Designing an antibody Fv against an MqsA family antitoxin

Our target is a bacterial type II antitoxin of the MqsA family: MKCVVCKGGELAPGKTTVKVQRGETLVIIKDVPADVCQDCGEAYLDSNVAKKIEQQVEEAVARHTEIEILRYAA

Our starting antibody is this pair of variable domains: VH: EVQLVESGGGLVQPGGSLRLSCAASGFTISEYRMNWVRQAPGKGLEWVGQIMDKEHRSTTHYAESVKGRFTISRDDSKNSLYLQMNSLKTEDTAVYYCARGDTSGSGGFEYWGQGTTVTVSS VL: DIVMTQTPLSLSVTPGQPASISCKSSQSVVDPYGVTFLNWVLQKPGQSPQRLIYEASTRASGVPDRFSGSGSGTDFTLKISRVEAEDVGVYYCMQEGFQYTFGQGTKLEIK

Predicted structure:
Amino acid sequence: MKCVVCKGGELAPGKTTVKVQRGETLVIIKDVPADVCQDCGEAYLDSNVAKKIEQQVEEAVARHTEIEILRYAA
Amino acid sequence: EVQLVESGGGLVQPGGSLRLSCAASGFTISEYRMNWVRQAPGKGLEWVGQIMDKEHRSTTHYAESVKGRFTISRDDSKNSLYLQMNSLKTEDTAVYYCARGDTSGSGGFEYWGQGTTVTVSS
Amino acid sequence: DIVMTQTPLSLSVTPGQPASISCKSSQSVVDPYGVTFLNWVLQKPGQSPQRLIYEASTRASGVPDRFSGSGSGTDFTLKISRVEAEDVGVYYCMQEGFQYTFGQGTKLEIK
């Protein structure tokens, strides 16, 4: 599958780090499974992964911290 | 105001080398995808290659007609784009334009330079 | 590679009359998210190319509303509702769905 951002790269399974600023909380989630462009590094998340990320972000925001660094919770 | 100014064109023999420059002003060149497009005398436009923004690893892609012979690079401290052309052929004779793509990748080439002329002949 | 085919390759138009240019791609230039990677570029005599339309139908800043683009998938049209003398030049369609490919160009002249 070809990358739609750089128009030239092939996608392959990999990991990415997702950063979300939600209000005053910055949530950084490591080891997120994604299809990653082998040329430009753009990461593509499937819908189930994106739902898990949103859940982890919401839980972090509820803790009222300034920054949280997490790993993806499969 | 956004400006792109190409330079370095000239007359060169087949098999020779030439380096083109594109000086950018009015924006930070590393934040945009940058392209080279050429136009042979009396012919249409032909894409030559691109360099992606810094956030996308500055990765390069080339048209098959130039792959392995041409190299695109960027010097962020000089806000400039380069095209190194090696093993030149007569069919590389053209006006060479640099062009700025937008970050979305769907807005085409918003700004174009004036072009610089490369002539490859014996 | 995606081949872009323009018709006609040349137009001669009486001022004030409409003009229409067709562009067909060998493959769809619409991504899975519905974004259309089709552009129109104008090169006036003695000038550098300039962006005219992007995403098939969105006019670039400063482009008069007599220019309109339409189409989908593989079949696209640029229309000029009333041609003016300043519209002379060569019109190219360009795809950016996979790298970049231009059509052959359509030369517009005033009759």

The site consists mainly of two cysteine-bearing stretches of the target, C3 to G9 and C37 to Y44. Heavy-chain CDR-H2 lies against target V5, C6 and D39 to E42, while CDR-H3 and light-chain CDR-L3 meet at target K7. Light-chain CDR-L1 touches target V4. Numbering runs sequentially along each chain. Every structure and binding effect here is computed, and none is an experimental measurement.

We begin with light-chain P32R. After this mutation, the antibody is predicted to hold the target more tightly than the starting design does. The proline, in CDR-L1, has no consistent contact, whereas the longer arginine reaches target M1. Light-chain E96 also settles against target K7, and either contact could contribute. This becomes the working design, our best so far and the base for the next trial.

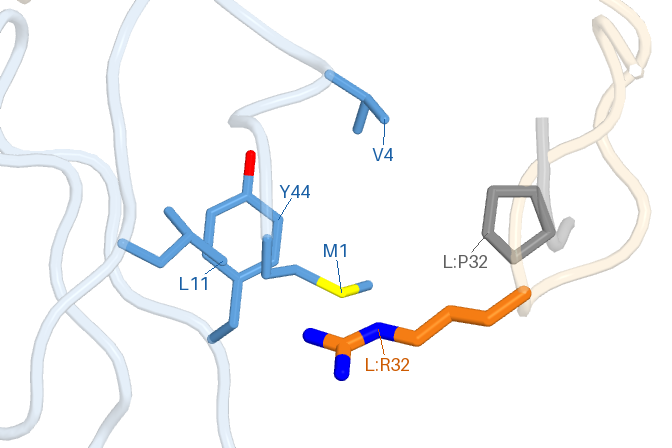
Light-chain P32R, with the old side chain in gray, the new one in orange, and target M1, V4, L11 and Y44 in blue. Throughout, dashed lines are the polar contacts of just the one model drawn; the description keeps to bonds found in a majority of the models.

In the second trial, the light-chain Q99D change hurts predicted binding badly. The glutamine, in CDR-L3, shares a backbone-to-backbone hydrogen bond with target K7. With aspartate, the antibody cannot be placed reliably on the target, so we have no new contacts to explain the loss. We keep the glutamine.

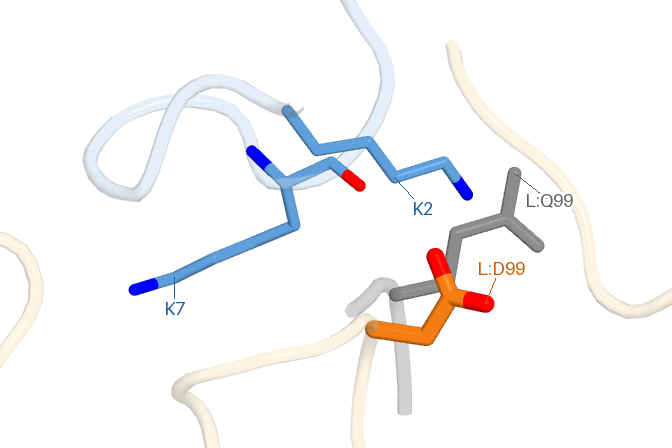
Light-chain Q99D, with target K2 and K7.

Next is heavy-chain G105P, and predicted binding improves greatly. Like the glycine, this CDR-H3 proline hydrogen-bonds to target K7 through its backbone, but its ring also rests on target V5. Light-chain E96 gains a salt bridge to K7, while heavy-chain R33 loses its hydrogen bond to the V5 backbone and light-chain F98 leaves K7. Covering the valine, pairing the charges and perhaps stiffening the loop seem to outweigh those losses. The proline joins the working design.

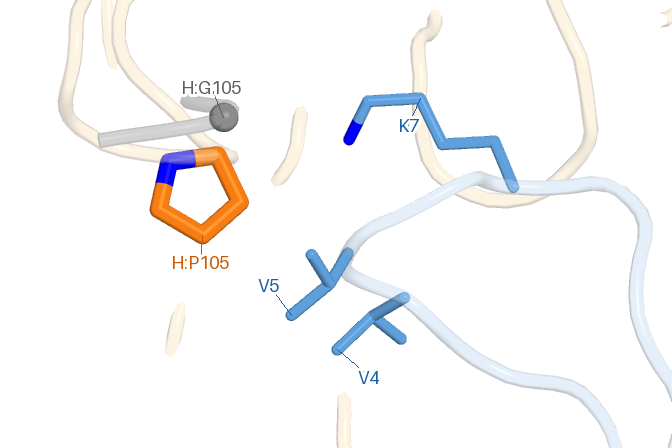
Heavy-chain G105P, with target V4, V5 and K7.

The fourth trial is light-chain E96Y, which I'd call a big loser for predicted binding. Tyrosine still lies against target K7 and keeps the backbone hydrogen bond, but a neutral ring cannot form the glutamate's salt bridge. That is the likely cost, and new contacts from light-chain F98 to target K7 and G8 do not cover it. The glutamate stays.

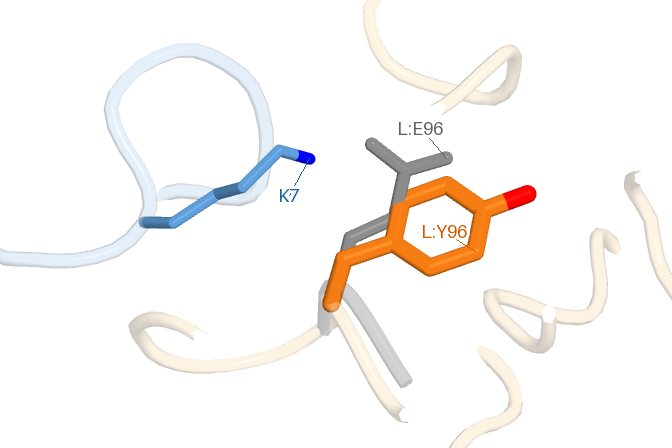
Light-chain E96Y, with target K7.

Now, when it comes to heavy-chain R57N with light-chain D31E and Y100K, modelled binding gets much worse. Beforehand, the arginine rests on target C40, the aspartate grazes V4, and the tyrosine lies against K7. Afterward, there is no trustworthy arrangement to inspect. A lysine beside target K7 could be repelled, but we cannot single out one mutation, and all three are dropped.

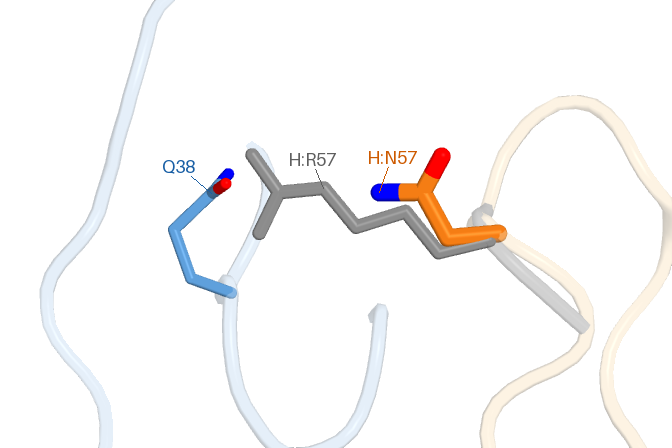
Heavy-chain R57N, with target Q38 and the old antibody overlaid on the new pose.

Let's look at heavy-chain M52I and H56R with light-chain Q99D. The predicted call is sharply reduced binding. Isoleucine keeps the methionine's contacts with target V5 and C6 and adds C40. Arginine turns the histidine's hydrogen bond to target E42 into a salt bridge, but gives up its packing on V5 and C40. The aspartate loses the backbone bond to target K7. Although neighbors gain contacts, heavy-chain T59 also comes off target D39 and C40. The blame may be shared, and we keep none of these mutations.

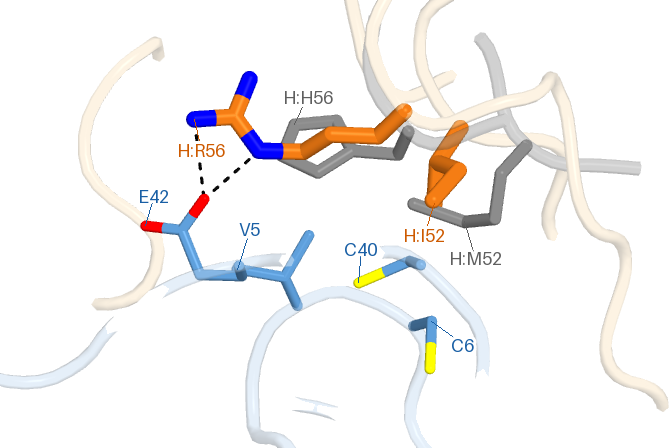
Heavy-chain H56R and M52I, with target V5, C6, C40 and E42.

After heavy-chain R33D, M52L and H56L, the antibody is expected to hold the target far more loosely than the working design does. The CDR-H1 arginine sits near target K7, so reversing its charge looks attractive on paper. But the leucines replace residues that cover target V5, C6 and C40, and leucine's side chain cannot hydrogen-bond to E42. The new complex is too uncertain to reveal a cause, and the working design stands.

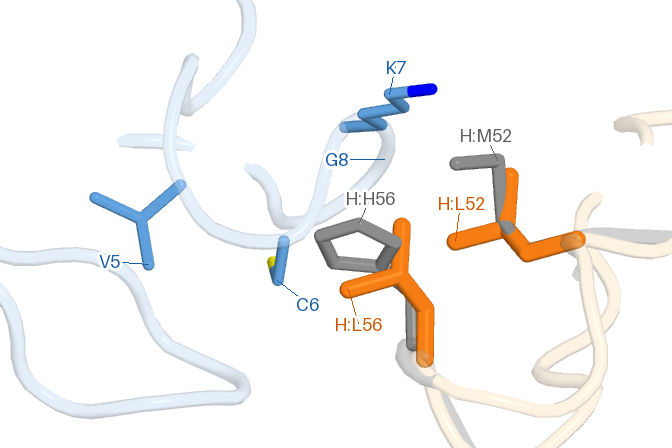
Heavy-chain H56L and M52L, with target V5, C6, K7 and G8 and the old antibody overlaid on the new pose.

In the eighth trial, the light-chain Y100L change hurts computed binding. The CDR-L3 tyrosine lies against target K7, whereas leucine only brushes it. A flat ring probably supports the lysine's long carbon chain better. Heavy-chain H61 gains a hydrogen bond to the target C6 backbone and light-chain Y33 meets target Y44, but these do not compensate, so the mutation is dropped.

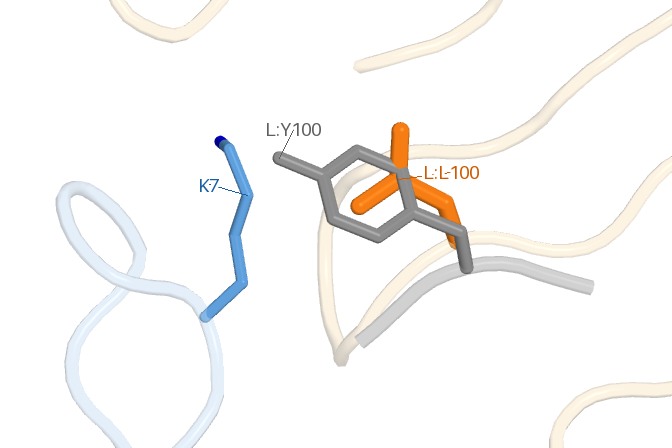
Light-chain Y100L, with target K7.

With light-chain Y100W, predicted binding worsens. Tryptophan does preserve the packing against target K7, and light-chain F98 joins in, yet the salt bridge from light-chain E96 to that lysine disappears. My inference is that the larger ring disturbs the fit around K7, so being aromatic is not enough. We keep tyrosine.

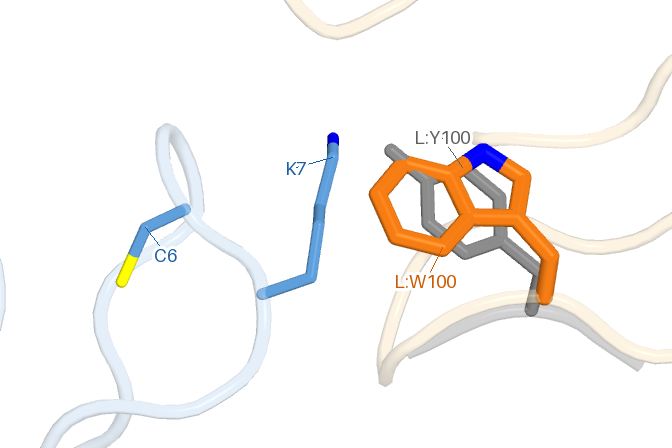
Light-chain Y100W, with target C6 and K7.

The tenth trial is heavy-chain H56V, and on the prediction I'd call it a loser by a wide margin. Valine retains the histidine's contacts with target V5 and C40 and adds C6, but cannot hydrogen-bond to E42. Heavy-chain M52 and P105 both lose target V5, although CDR-L1 gains contact with target Y44. Histidine seems to combine a polar partner with a shape that lets its neighbors pack, and it stays.

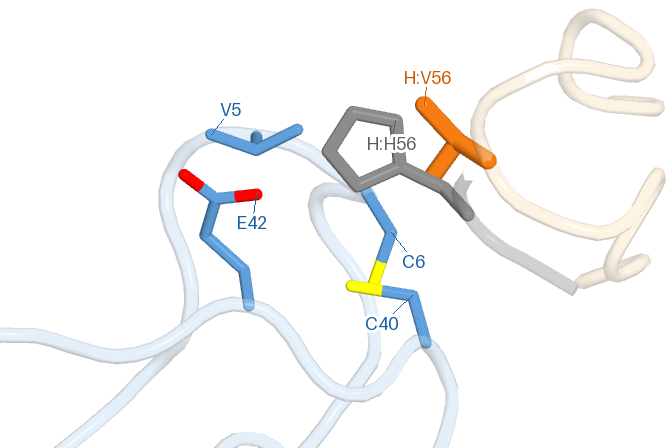
Heavy-chain H56V, with target V5, C6, C40 and E42.

Now, when it comes to light-chain Q99D alone, this time with heavy-chain P105 in place, modelled binding gets worse. The backbone hydrogen bond to target K7 survives, and contacts even appear elsewhere, with target C6 and Y44. The contacts therefore don't explain the decline. Glutamine remains in the working design.

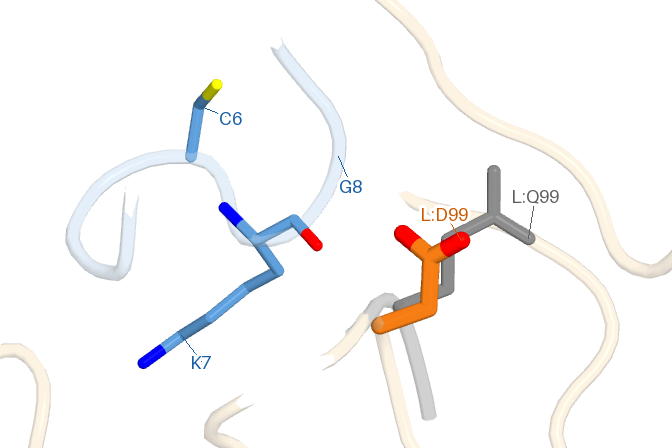
Light-chain Q99D, with target C6, K7 and G8.

Let's look at light-chain R32V, G97I and F98S together. The predicted call is enhanced binding. The arginine by now only grazes target M1, and valine has no consistent contact. Isoleucine, like the glycine, just brushes target C3, V4 and K7. Serine gives up the phenylalanine's packing on target K2 and skims K7. These contacts offer no clear reason for the gain, and no one mutation can take the credit. All three enter the working design.

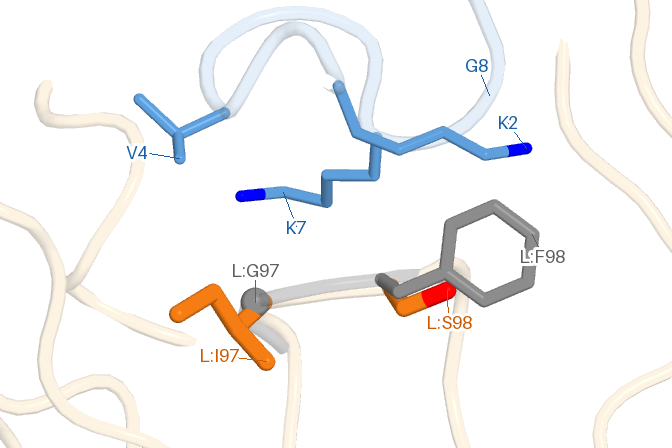
Light-chain G97I and F98S, with target K2, V4, K7 and G8.

After heavy-chain T59L, the antibody is predicted to hold the target much more loosely than the working design does. Leucine keeps the CDR-H2 threonine's contacts with target D39 and C40 and adds C6. However, heavy-chain H61, in the framework, loses its hydrogen bond to target D39 and its contact with G8. The extra bulk may displace that neighbor, and we keep threonine.

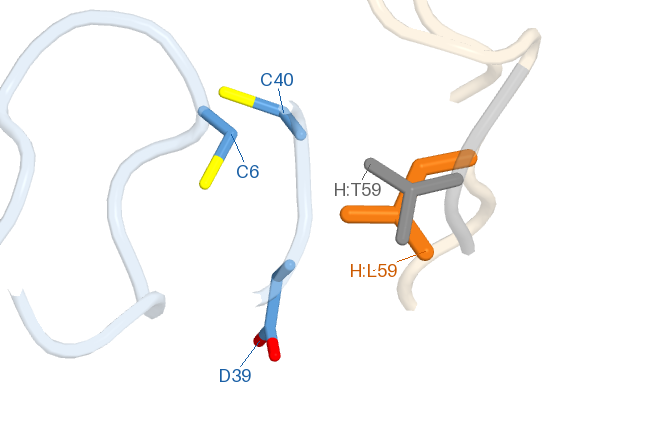
Heavy-chain T59L, with target C6, D39 and C40.

In the next trial, combining heavy-chain H56K and S58I with light-chain E96D hurts predicted binding. Lysine retains the histidine's packing on target V5 and C40 and forms a salt bridge to E42. Neither serine nor isoleucine engages the target consistently. Aspartate keeps the glutamate's other contacts with target K7 but loses the salt bridge, perhaps because it is shorter. That is a plausible cost, though this trial cannot isolate it. None is carried forward.

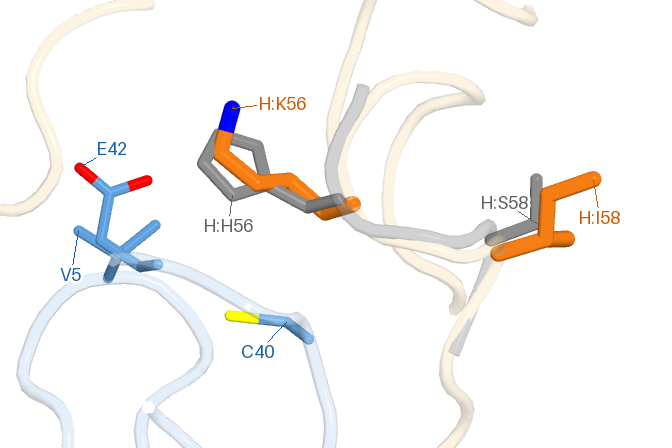
Heavy-chain H56K and S58I, with target V5, C40 and E42.

With light-chain I97F, predicted binding holds about level. Where isoleucine lightly touches target C3, V4 and K7, phenylalanine sits against V4. The added hydrophobic contact brings no evident advantage, so isoleucine stays.

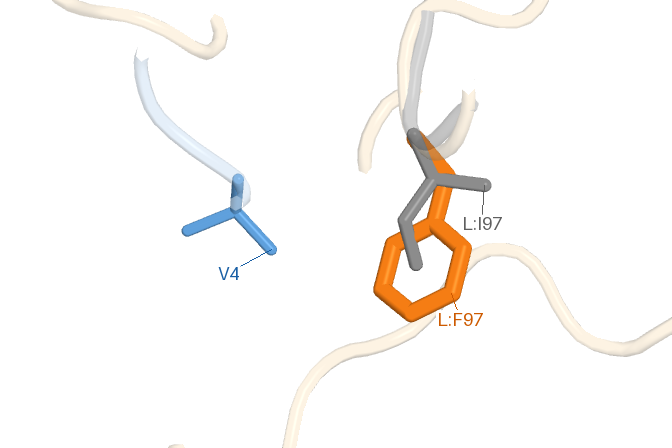
Light-chain I97F, with target V4.

The best design overall carries heavy-chain G105P and light-chain P32V, G97I and F98S, and is predicted to bind far better than the start.

Here is its sequence: VH: EVQLVESGGGLVQPGGSLRLSCAASGFTISEYRMNWVRQAPGKGLEWVGQIMDKEHRSTTHYAESVKGRFTISRDDSKNSLYLQMNSLKTEDTAVYYCARGDTSPSGGFEYWGQGTTVTVSS VL: DIVMTQTPLSLSVTPGQPASISCKSSQSVVDVYGVTFLNWVLQKPGQSPQRLIYEASTRASGVPDRFSGSGSGTDFTLKISRVEAEDVGVYYCMQEISQYTFGQGTKLEIK

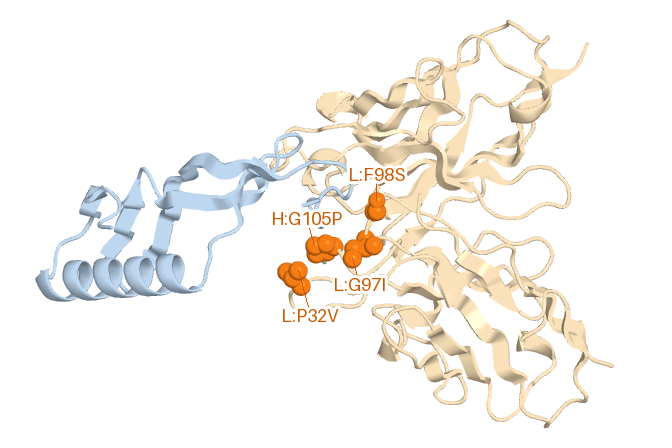
The whole final complex, with the target in pale blue, the antibody in pale orange, and side chains that differ from the start as orange spheres.

So what does this target want from a binder? The predictions favor a close fit around target K7, with light-chain E96 supplying a negative charge with enough reach, light-chain Y100 a ring of suitable size, and light-chain Q99 a backbone hydrogen bond. Heavy-chain P105 adds another backbone bond while covering target V5, and light-chain F37 covers target V4.

Across the target's cysteines, the favored arrangement mixes packing with hydrogen bonds. Heavy-chain H56 touches target V5 and C40 while bonding to E42, and a compact heavy-chain T59 appears to leave heavy-chain H61 room to reach target D39. Heavy-chain Q50, M52 and R57 complete this surface, though none is tested alone.

The predictions argue against removing the charge at light-chain 96, putting aspartate at light-chain 99, replacing light-chain Y100 with leucine or tryptophan, and trading the polar side chains at heavy-chain 56 and 59 for purely hydrophobic ones. They leave the most room for variation at light-chain 32, 97 and 98, on the fringe of the interface.